# Tuning an antibody Fv against a bacterial mRNA interferase

The starting design is an antibody Fv that sits on its target, a bacterial mRNA interferase, mainly through its light chain. None of the structures or effects described here has been tested experimentally; all are model-based predictions.

Target sequence: MTTPKQGDIYLVVLDPTIGTEMAKTRPGVIISNDHANKGSNRVSIVPITSSNVVKVYPFEVFLPAKSESSLTCDSKIACDQVRSIDKRRLLKKLGSVSYDTMEGIKAALRLHFAL

Starting design: VH: EVQLQESGPGLVKPSQSLSLTCTVTGYSITSRYYWNWLRQLPGNKLEWMGYISYRGNTYYNPSLKRRISITRDTSKNQFFLQLNSVTTEDTATYYCARISYPLDSVLDYWGQGTSVTVSS VL: DIQMTQTTSSLSASLGDRVTISCRASQDIDIYLNWYQQKPDGTVKLLIYYMFVLQSGVPSRFSGSGSGTDYSLTISNLDQDDIATYFCQQGDGKPLTFGGGTKLEIK

A model of the two together, with the target as the first chain:
Amino acid sequence: MTTPKQGDIYLVVLDPTIGTEMAKTRPGVIISNDHANKGSNRVSIVPITSSNVVKVYPFEVFLPAKSESSLTCDSKIACDQVRSIDKRRLLKKLGSVSYDTMEGIKAALRLHFAL
Amino acid sequence: EVQLQESGPGLVKPSQSLSLTCTVTGYSITSRYYWNWLRQLPGNKLEWMGYISYRGNTYYNPSLKRRISITRDTSKNQFFLQLNSVTTEDTATYYCARISYPLDSVLDYWGQGTSVTVSS
Amino acid sequence: DIQMTQTTSSLSASLGDRVTISCRASQDIDIYLNWYQQKPDGTVKLLIYYMFVLQSGVPSRFSGSGSGTDYSLTISNLDQDDIATYFCQQGDGKPLTFGGGTKLEIK
């Protein structure tokens, strides 16, 4: 497997999970920086859902169908659902977000973490 | 490459038990994944019947109530369907298929299917 | 149980056409919608999983999409080998459930 890069979209195994944690196998965006991505067995991700995409909270980023990847449905990126995962949870690269989308993700993370 | 093949009697009398075998080659049924039975009833009605996991745990479709049993013989790399008290409504083409963890609920390899008729 | 509905049971089209097969879920199933092809001889193969991911070996003229609880399989540049019945299946909850199928015929 090639080294995951910030902004890459992967199909990610999230289970096991508890409660309101986003679960199952779903797309996610690599948010950890590339220095860390190269030097660690782990990456940090934020998951993607196509559920309830008409309601986009300040901690979420809307991702239109086919805008930046092979995702063929309107989606949102749940930046409040940050997760540090082992790279073995990454199954398949699905594409990458644009620079502008990655800047949106960074803004949502700053808001969520009060940074 | 993984292959699944169904075998068993093509004709079963009402009130008897239907017994089918799925023979798996190219992968050990105890290594990983979920090993499923499905059927296609008249009118293109595909019904998931249940599975036996690589650990031997079973999960059954509630619609089949307590008539279904899925078991395995790990030494022959086979798993089995038993459907009790069959009626003519159980006439179908039966398939075995695999769910590949971690792609939960995705049936990636199917057998060829075997036709079973329930009649006197 | 989650019900999957394919209201079109049969569809006729010409070679080279672009066709769209529809499927609706009785509730939100996120991306967990799979498509299967059943050839006339009864053999079944996975085409697309998780709404849009092509299974290995499936031609890129097959694609999937969705909006809300409505899902679509699109076949571009229709070929003779595409004569089959197409089923959607939800994988969000158990029991796994299938649509009633859409039979594709070439005129």

Binder residues carry the prefix H: (heavy chain) or L: (light chain), and target residues have none. Numbering is sequential along each chain.

In CDR-L1, L:D30 forms a salt bridge with R26 and hydrogen bonds to T49 and S50, while L:D28 bonds to S51. L:I31 rests on P27, and L:Y32 lies against K24 and T25. From CDR-L3, L:D92 pairs with K24.

CDR-L2 spreads over L11, T25, K92 and the L71–C73 loop, where framework residues L:G64 and L:S65 also meet T72. The heavy chain contributes H:P102 of CDR-H3. Each round modifies the best design so far, called the incumbent.

## Round 1: L:Y49→P and L:Y50→L

With these replacements, interaction with the target is predicted to be strongly disfavoured. In the incumbent, framework residue L:Y49 grazes L11, and the L:Y50 ring covers L11 and T25. The variant cannot be placed reliably on the target. Proline may distort the entry to CDR-L2, and leucine may cover less surface than a ring, but their effects cannot be separated. The starting design stays.

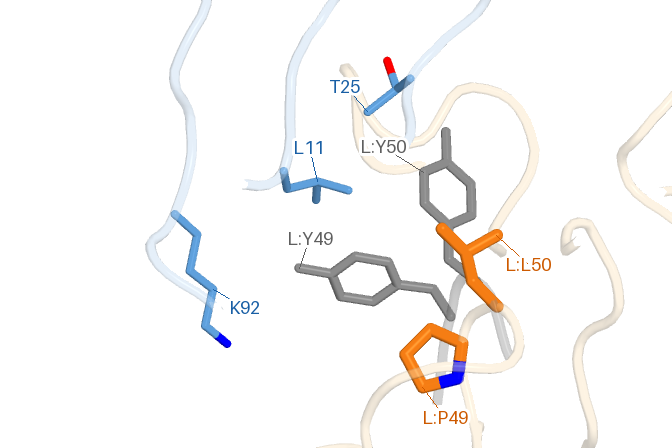
L:Y50→L and L:Y49→P near L11, T25 and K92, with old side chains in gray, new ones in orange and target residues in blue. Each close-up shows one of several predicted models, with close polar atoms joined by dashes; only those that persist from model to model count as bonds in the text.

## Round 2: L:D28→E, L:D30→Y and L:Y50→M

The computed verdict is that this set is strongly destabilizing for binding, and it is dropped. No dependable pose emerges, so only the old contacts offer clues. Tyrosine cannot reproduce the salt bridge from L:D30 to R26, glutamate may overreach S51, and methionine puts a flexible chain where a flat ring meets L11 and T25.

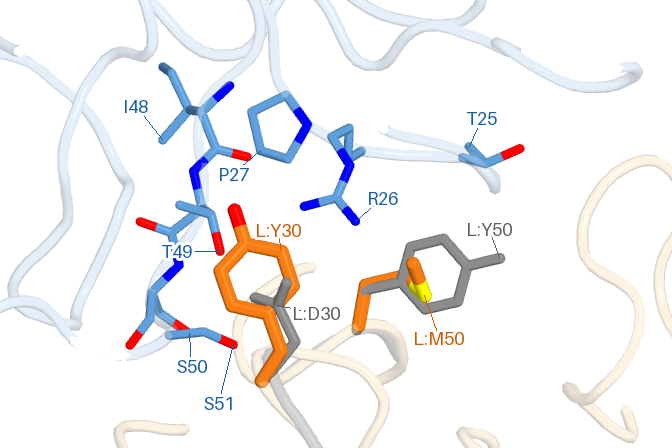
L:D30→Y and L:Y50→M laid onto the earlier pose, near T25, R26, T49 and S50.

## Round 3: L:I31→L, L:Y32→F and L:D92→N

This variant loses much of its predicted affinity and is discarded. Its placement is uncertain, but each conservative replacement removes something specific. Phenylalanine lacks the hydroxyl for bonding to the T25 backbone, asparagine lacks the charge for pairing with K24, and leucine branches differently from the isoleucine on P27.

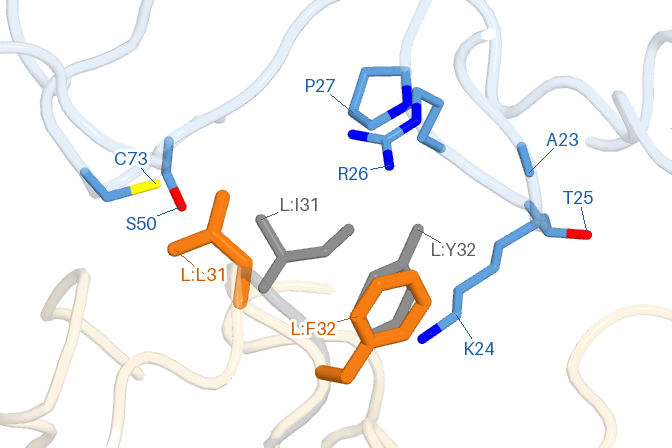
L:Y32→F and L:I31→L laid onto the earlier pose, near K24, T25 and P27.

## Round 4: H:R55→D, H:P102→L and L:Y50→F

Relative to the incumbent, modelled affinity increases. H:L102 does what the proline did, nestling against V13 and L91 with a backbone hydrogen bond to T25. L:F50 still covers L11 and T25, so that contact needs no hydroxyl. Position H:55, in CDR-H2, has no lasting contact in either form.

Leucine and phenylalanine plausibly suit these largely nonpolar strand surfaces, but the unchanged contacts do not identify the source of the gain. All three replacements are carried forward.

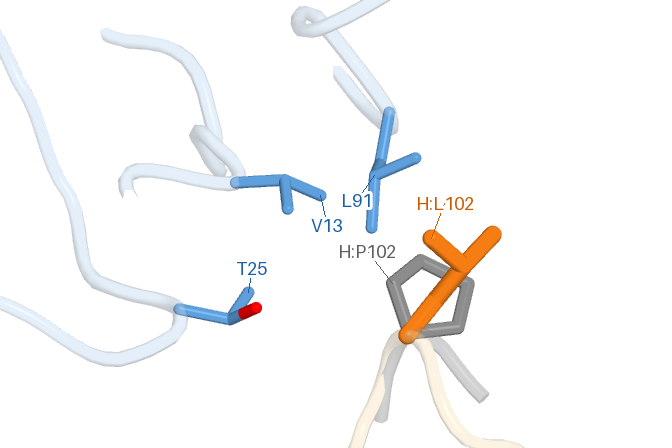
H:P102→L beside V13, T25 and L91.

## Round 5: H:W35→Q and L:V53→I

The prediction here reads as a probable gain in affinity. Valine at L:53 reaches only K92, whereas isoleucine, one carbon larger, also reaches L11 and L94. Its neighbour L:F52 now touches L94 too. Fuller packing on this hydrophobic patch is a likely explanation, although H:35, in CDR-H1 and without steady contact, could act indirectly. Both replacements enter the incumbent.

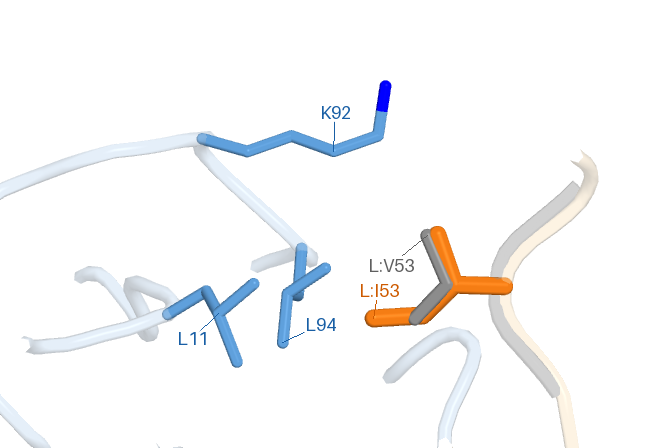
L:V53→I beside L11, K92 and L94.

## Round 6: L:I53→V and L:D92→G

With this pair, the binder is expected to hold the target less avidly. Returning to valine gives up L11 and L94, and L:F52 also loses L94. Glycine only brushes K24, where aspartate supplied a salt bridge and a backbone hydrogen bond. Either loss could matter, and the incumbent stands.

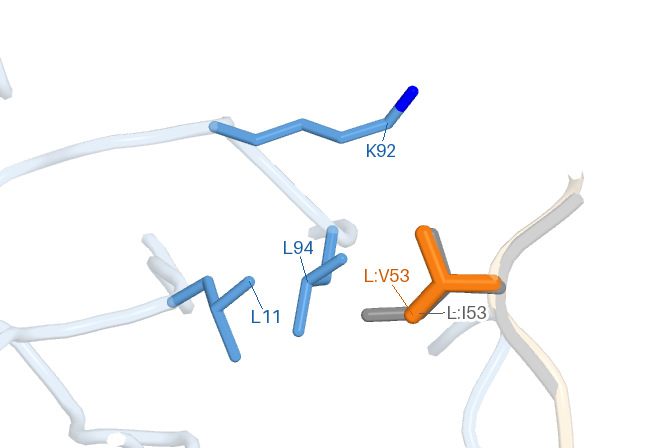
L:I53→V beside L11, K92 and L94.

## Round 7: H:L102→Y and L:Y32→F

Under these replacements, the modelled interaction is disfavoured. Tyrosine at H:102 keeps V13 and the backbone bond but loses L91, perhaps because its ring fits less well than leucine. L:F32 lies against K24 and R26 but cannot bond to the T25 backbone, and the salt bridge from L:D92 to K24 also disappears. Neither replacement is kept.

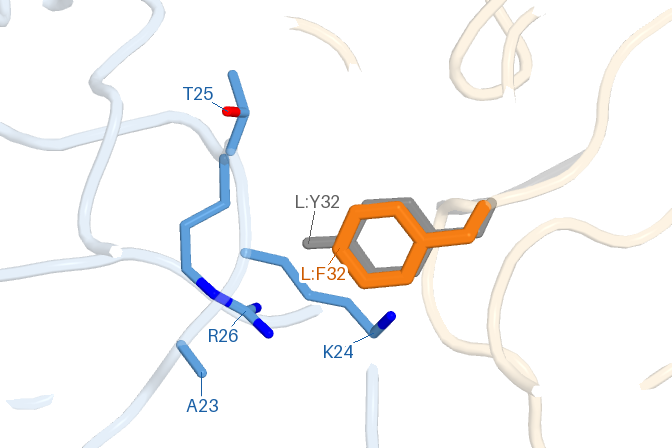
L:Y32→F beside A23, K24, T25 and R26.

## Round 8: H:L102→R, L:Y32→S and L:F50→H

This combination is computed to be severely destabilizing for binding. Arginine gains a hydrogen bond to the R88 backbone but leaves V13. The short serine scarcely reaches K24 and loses the T25 bond, while histidine keeps T25 but not L11. In addition, H:D104 comes close to the like-charged D15. The new bond apparently cannot repay the lost packing and possible repulsion, and the incumbent remains.

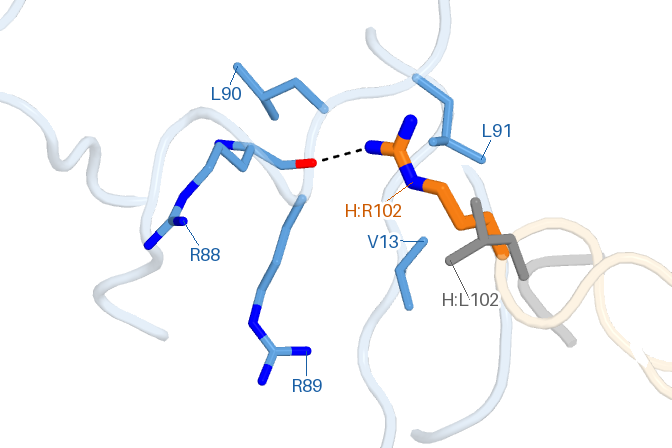
H:L102→R beside V13, R88 and L91.

## Round 9: L:D30→H and L:F50→V

The variant suffers a large loss of predicted affinity and is set aside. No trustworthy bound arrangement is found. Histidine lacks the negative charge that complements R26 and is unlikely to reproduce aspartate's hydrogen bonds along T49–S51. Valine is probably too short to span L11 and T25.

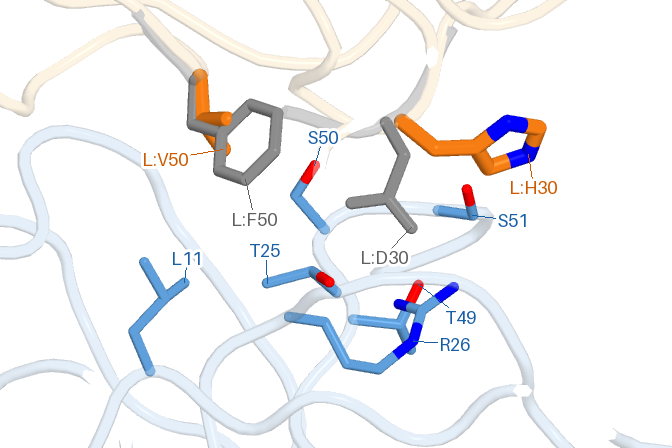
L:D30→H and L:F50→V laid onto the earlier pose, near L11, T25, R26 and S50.

## Round 10: H:Y101→F, L:F52→L and L:I53→P

Computed affinity decreases sharply against the incumbent, which is retained. There, L:F52 spans S70–T72 and L94, L:I53 covers L11, K92 and L94, and H:Y101 has no persistent contact. The variant's pose is unresolved. Removing the ring at L:52 and constraining the adjacent backbone with proline could disrupt the fit of CDR-L2.

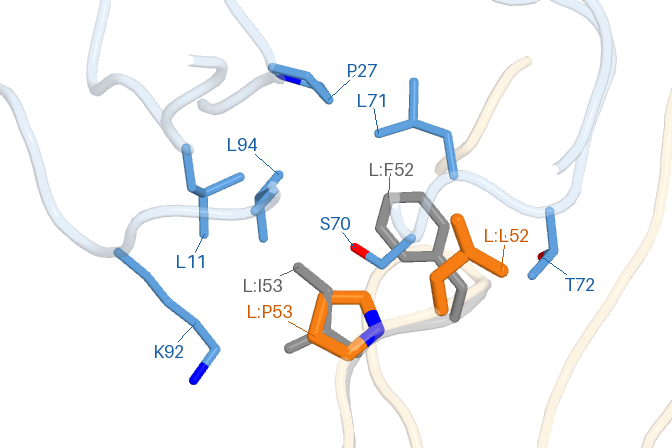
L:F52→L and L:I53→P laid onto the earlier pose, near L11, L71, T72, K92 and L94.

## Round 11: L:I31→D, L:F50→V and L:M51→L

The likely result, by prediction, is a large loss in affinity. The original side chains make nonpolar contacts: L:I31 with P27, L:F50 with L11 and T25, and L:M51 with C73. The variant has no reliable pose, but burying a charge by P27 while shrinking or reshaping the nearby side chains would plausibly be costly. It is not kept.

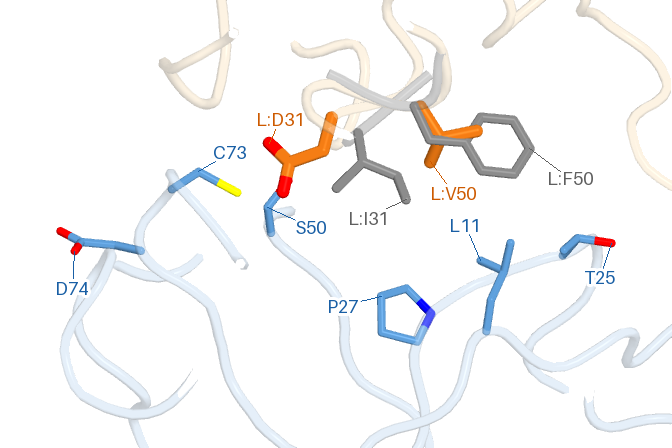
L:I31→D and L:F50→V laid onto the earlier pose, near L11, T25, P27 and C73.

## Round 12: H:Y101→F, L:I31→K and L:Y32→L

With these changes, the model suggests that the binder may well bind far less avidly. New contacts cannot be assigned with confidence. Lysine brings charge to the position that rests on P27, and leucine has neither tyrosine's flat face for K24 nor its hydroxyl for T25. The contribution of H:Y101→F is unknown, and the incumbent is unchanged.

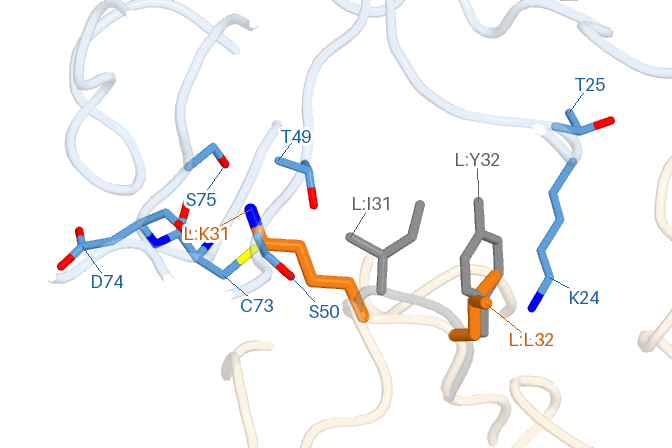
L:Y32→L and L:I31→K laid onto the earlier pose, near K24, T25, S50 and C73.

## Round 13: H:Y59→K, H:S100→D and H:Y101→D

In this variant, interaction with the target is predicted to be favoured. Neither H:59 in CDR-H2 nor the two CDR-H3 positions touch the target steadily, before or after, and L:F52 loses its contact with L94. The contacts therefore do not explain the gain; altered loop shape or longer-range electrostatics are possibilities. All three replacements join the incumbent.

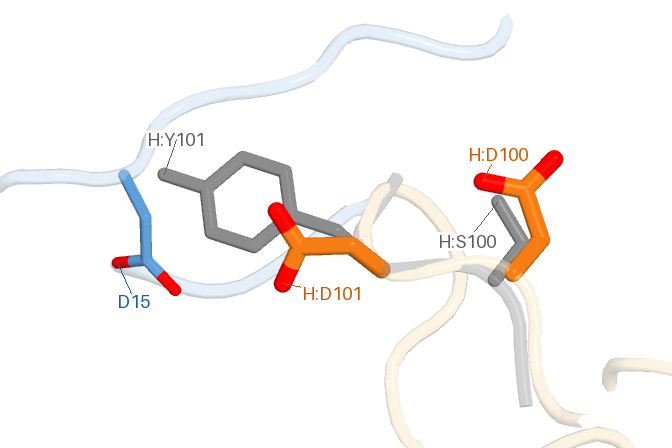
H:Y101→D and H:S100→D with target residue D15.

## Round 14: L:Y32→N and L:D92→G

The modelled verdict on this pair is strongly destabilizing for binding. Both new residues merely skim K24, losing the ring contact, the salt bridge and the hydrogen bonds to K24 and T25. H:D104 forms its own salt bridge with K24, but a substitute charge partner seems insufficient without the surrounding fit. The pair is rejected.

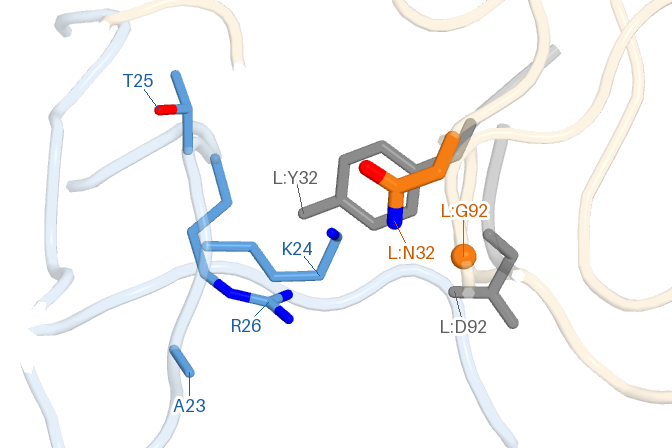
L:Y32→N and L:D92→G beside A23, K24, T25 and R26.

## Round 15: H:L102→W and L:D30→Y

This variant is expected to lose a great deal of affinity and is not adopted. It settles into no convincing pose. Tryptophan may crowd V13 and L91, while tyrosine again removes the charge facing R26. Every variant that replaces L:D30 has fared badly, although always in company with other changes.

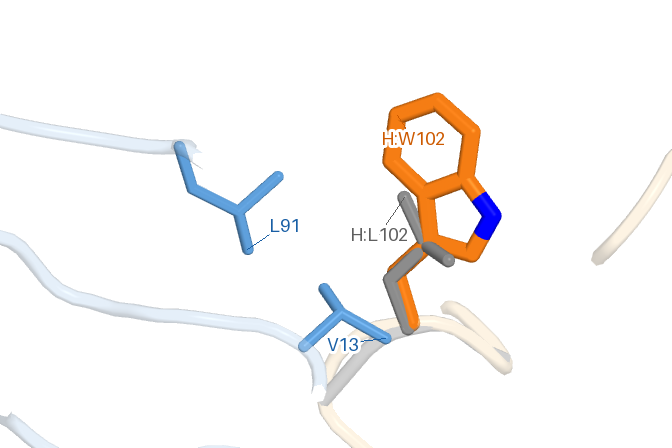
H:L102→W laid onto the earlier pose, near V13 and L91.

## Round 16: H:I99→L, L:Y32→D and L:F50→Y

Predicted affinity falls steeply relative to the incumbent, which stays. The bound geometry is uncertain. H:I99, in CDR-H3, has no regular contact, and the starting design accommodates tyrosine at L:50. Suspicion therefore falls on L:Y32→D, which removes the ring lying against K24, though this round does not isolate it.

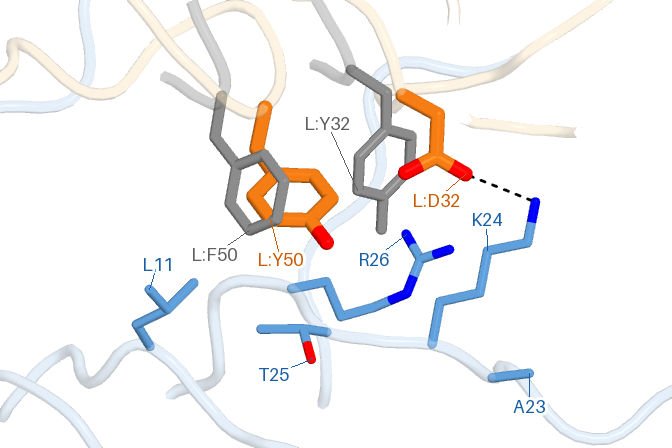
L:Y32→D and L:F50→Y near L11, K24 and T25.

## Round 17: H:Q35→W, H:L102→E and L:D92→E

The prediction reads as probably no real difference in affinity. Glutamate at H:102 retains V13 and L91, presumably through its methylene groups, along with the backbone bond to T25. L:E92 keeps its backbone bond to K24 but loses the salt bridge, and L:S65 slips off T72. The restored H:W35 makes no stable contact. These losses are either cheap or offset by another change, and the incumbent is kept.

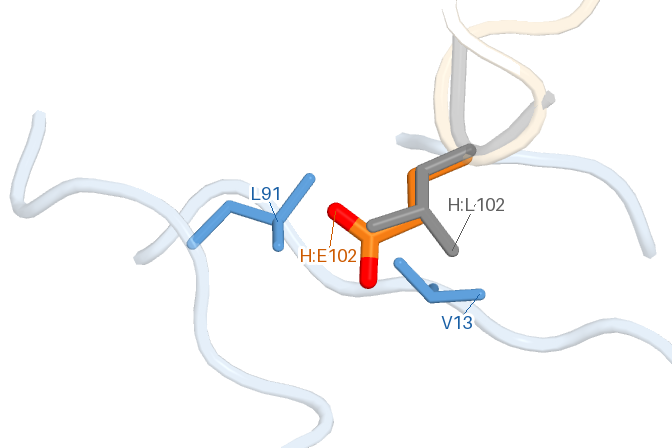
H:L102→E beside V13 and L91.

## The resulting design

The best design is the incumbent from round 13, whose interface is confidently modelled and whose predicted binding is far better than at the start. It carries H:W35→Q, H:R55→D, H:Y59→K, H:S100→D, H:Y101→D, H:P102→L, L:Y50→F and L:V53→I.

Final design: VH: EVQLQESGPGLVKPSQSLSLTCTVTGYSITSRYYQNWLRQLPGNKLEWMGYISYDGNTKYNPSLKRRISITRDTSKNQFFLQLNSVTTEDTATYYCARIDDLLDSVLDYWGQGTSVTVSS VL: DIQMTQTTSSLSASLGDRVTISCRASQDIDIYLNWYQQKPDGTVKLLIYFMFILQSGVPSRFSGSGSGTDYSLTISNLDQDDIATYFCQQGDGKPLTFGGGTKLEIK

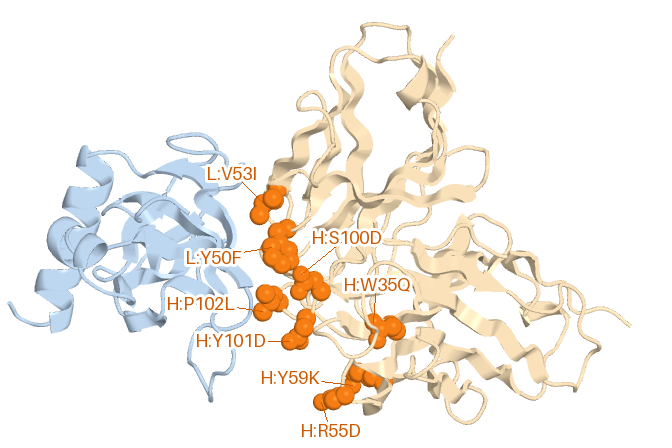
The whole final complex, with the target in pale blue, the binder in pale orange and side chains that differ from the start as orange spheres.

## What this target wants from a binder

Because every round combines replacements, preferences at single positions are inferences. On the polar part of the site, the predictions favour aspartate at L:30 for R26, T49 and S50, supported by L:D28 at S51. They favour tyrosine at L:32, whose ring meets K24 and whose hydroxyl reaches the T25 backbone. Aspartate at L:92 complements K24, although glutamate is tolerated in one combination without the salt bridge.

On the nonpolar part, they favour phenylalanine at L:50 and isoleucine at L:53 around L11, with L:I31 kept on P27 and L:M51 and L:F52 on the L71–C73 loop. H:102 appears to need an aliphatic stretch that reaches both V13 and L91, as leucine does, while its backbone bonds to T25.

The predictions argue against proline in or beside CDR-L2, charge at L:31, loss of the acid at L:30, smaller side chains at L:32 or L:50, and bulky aromatics or arginine at H:102. Overall, they favour preserving the polar contacts of CDR-L1 while making modest adjustments to the hydrophobic packing beside them.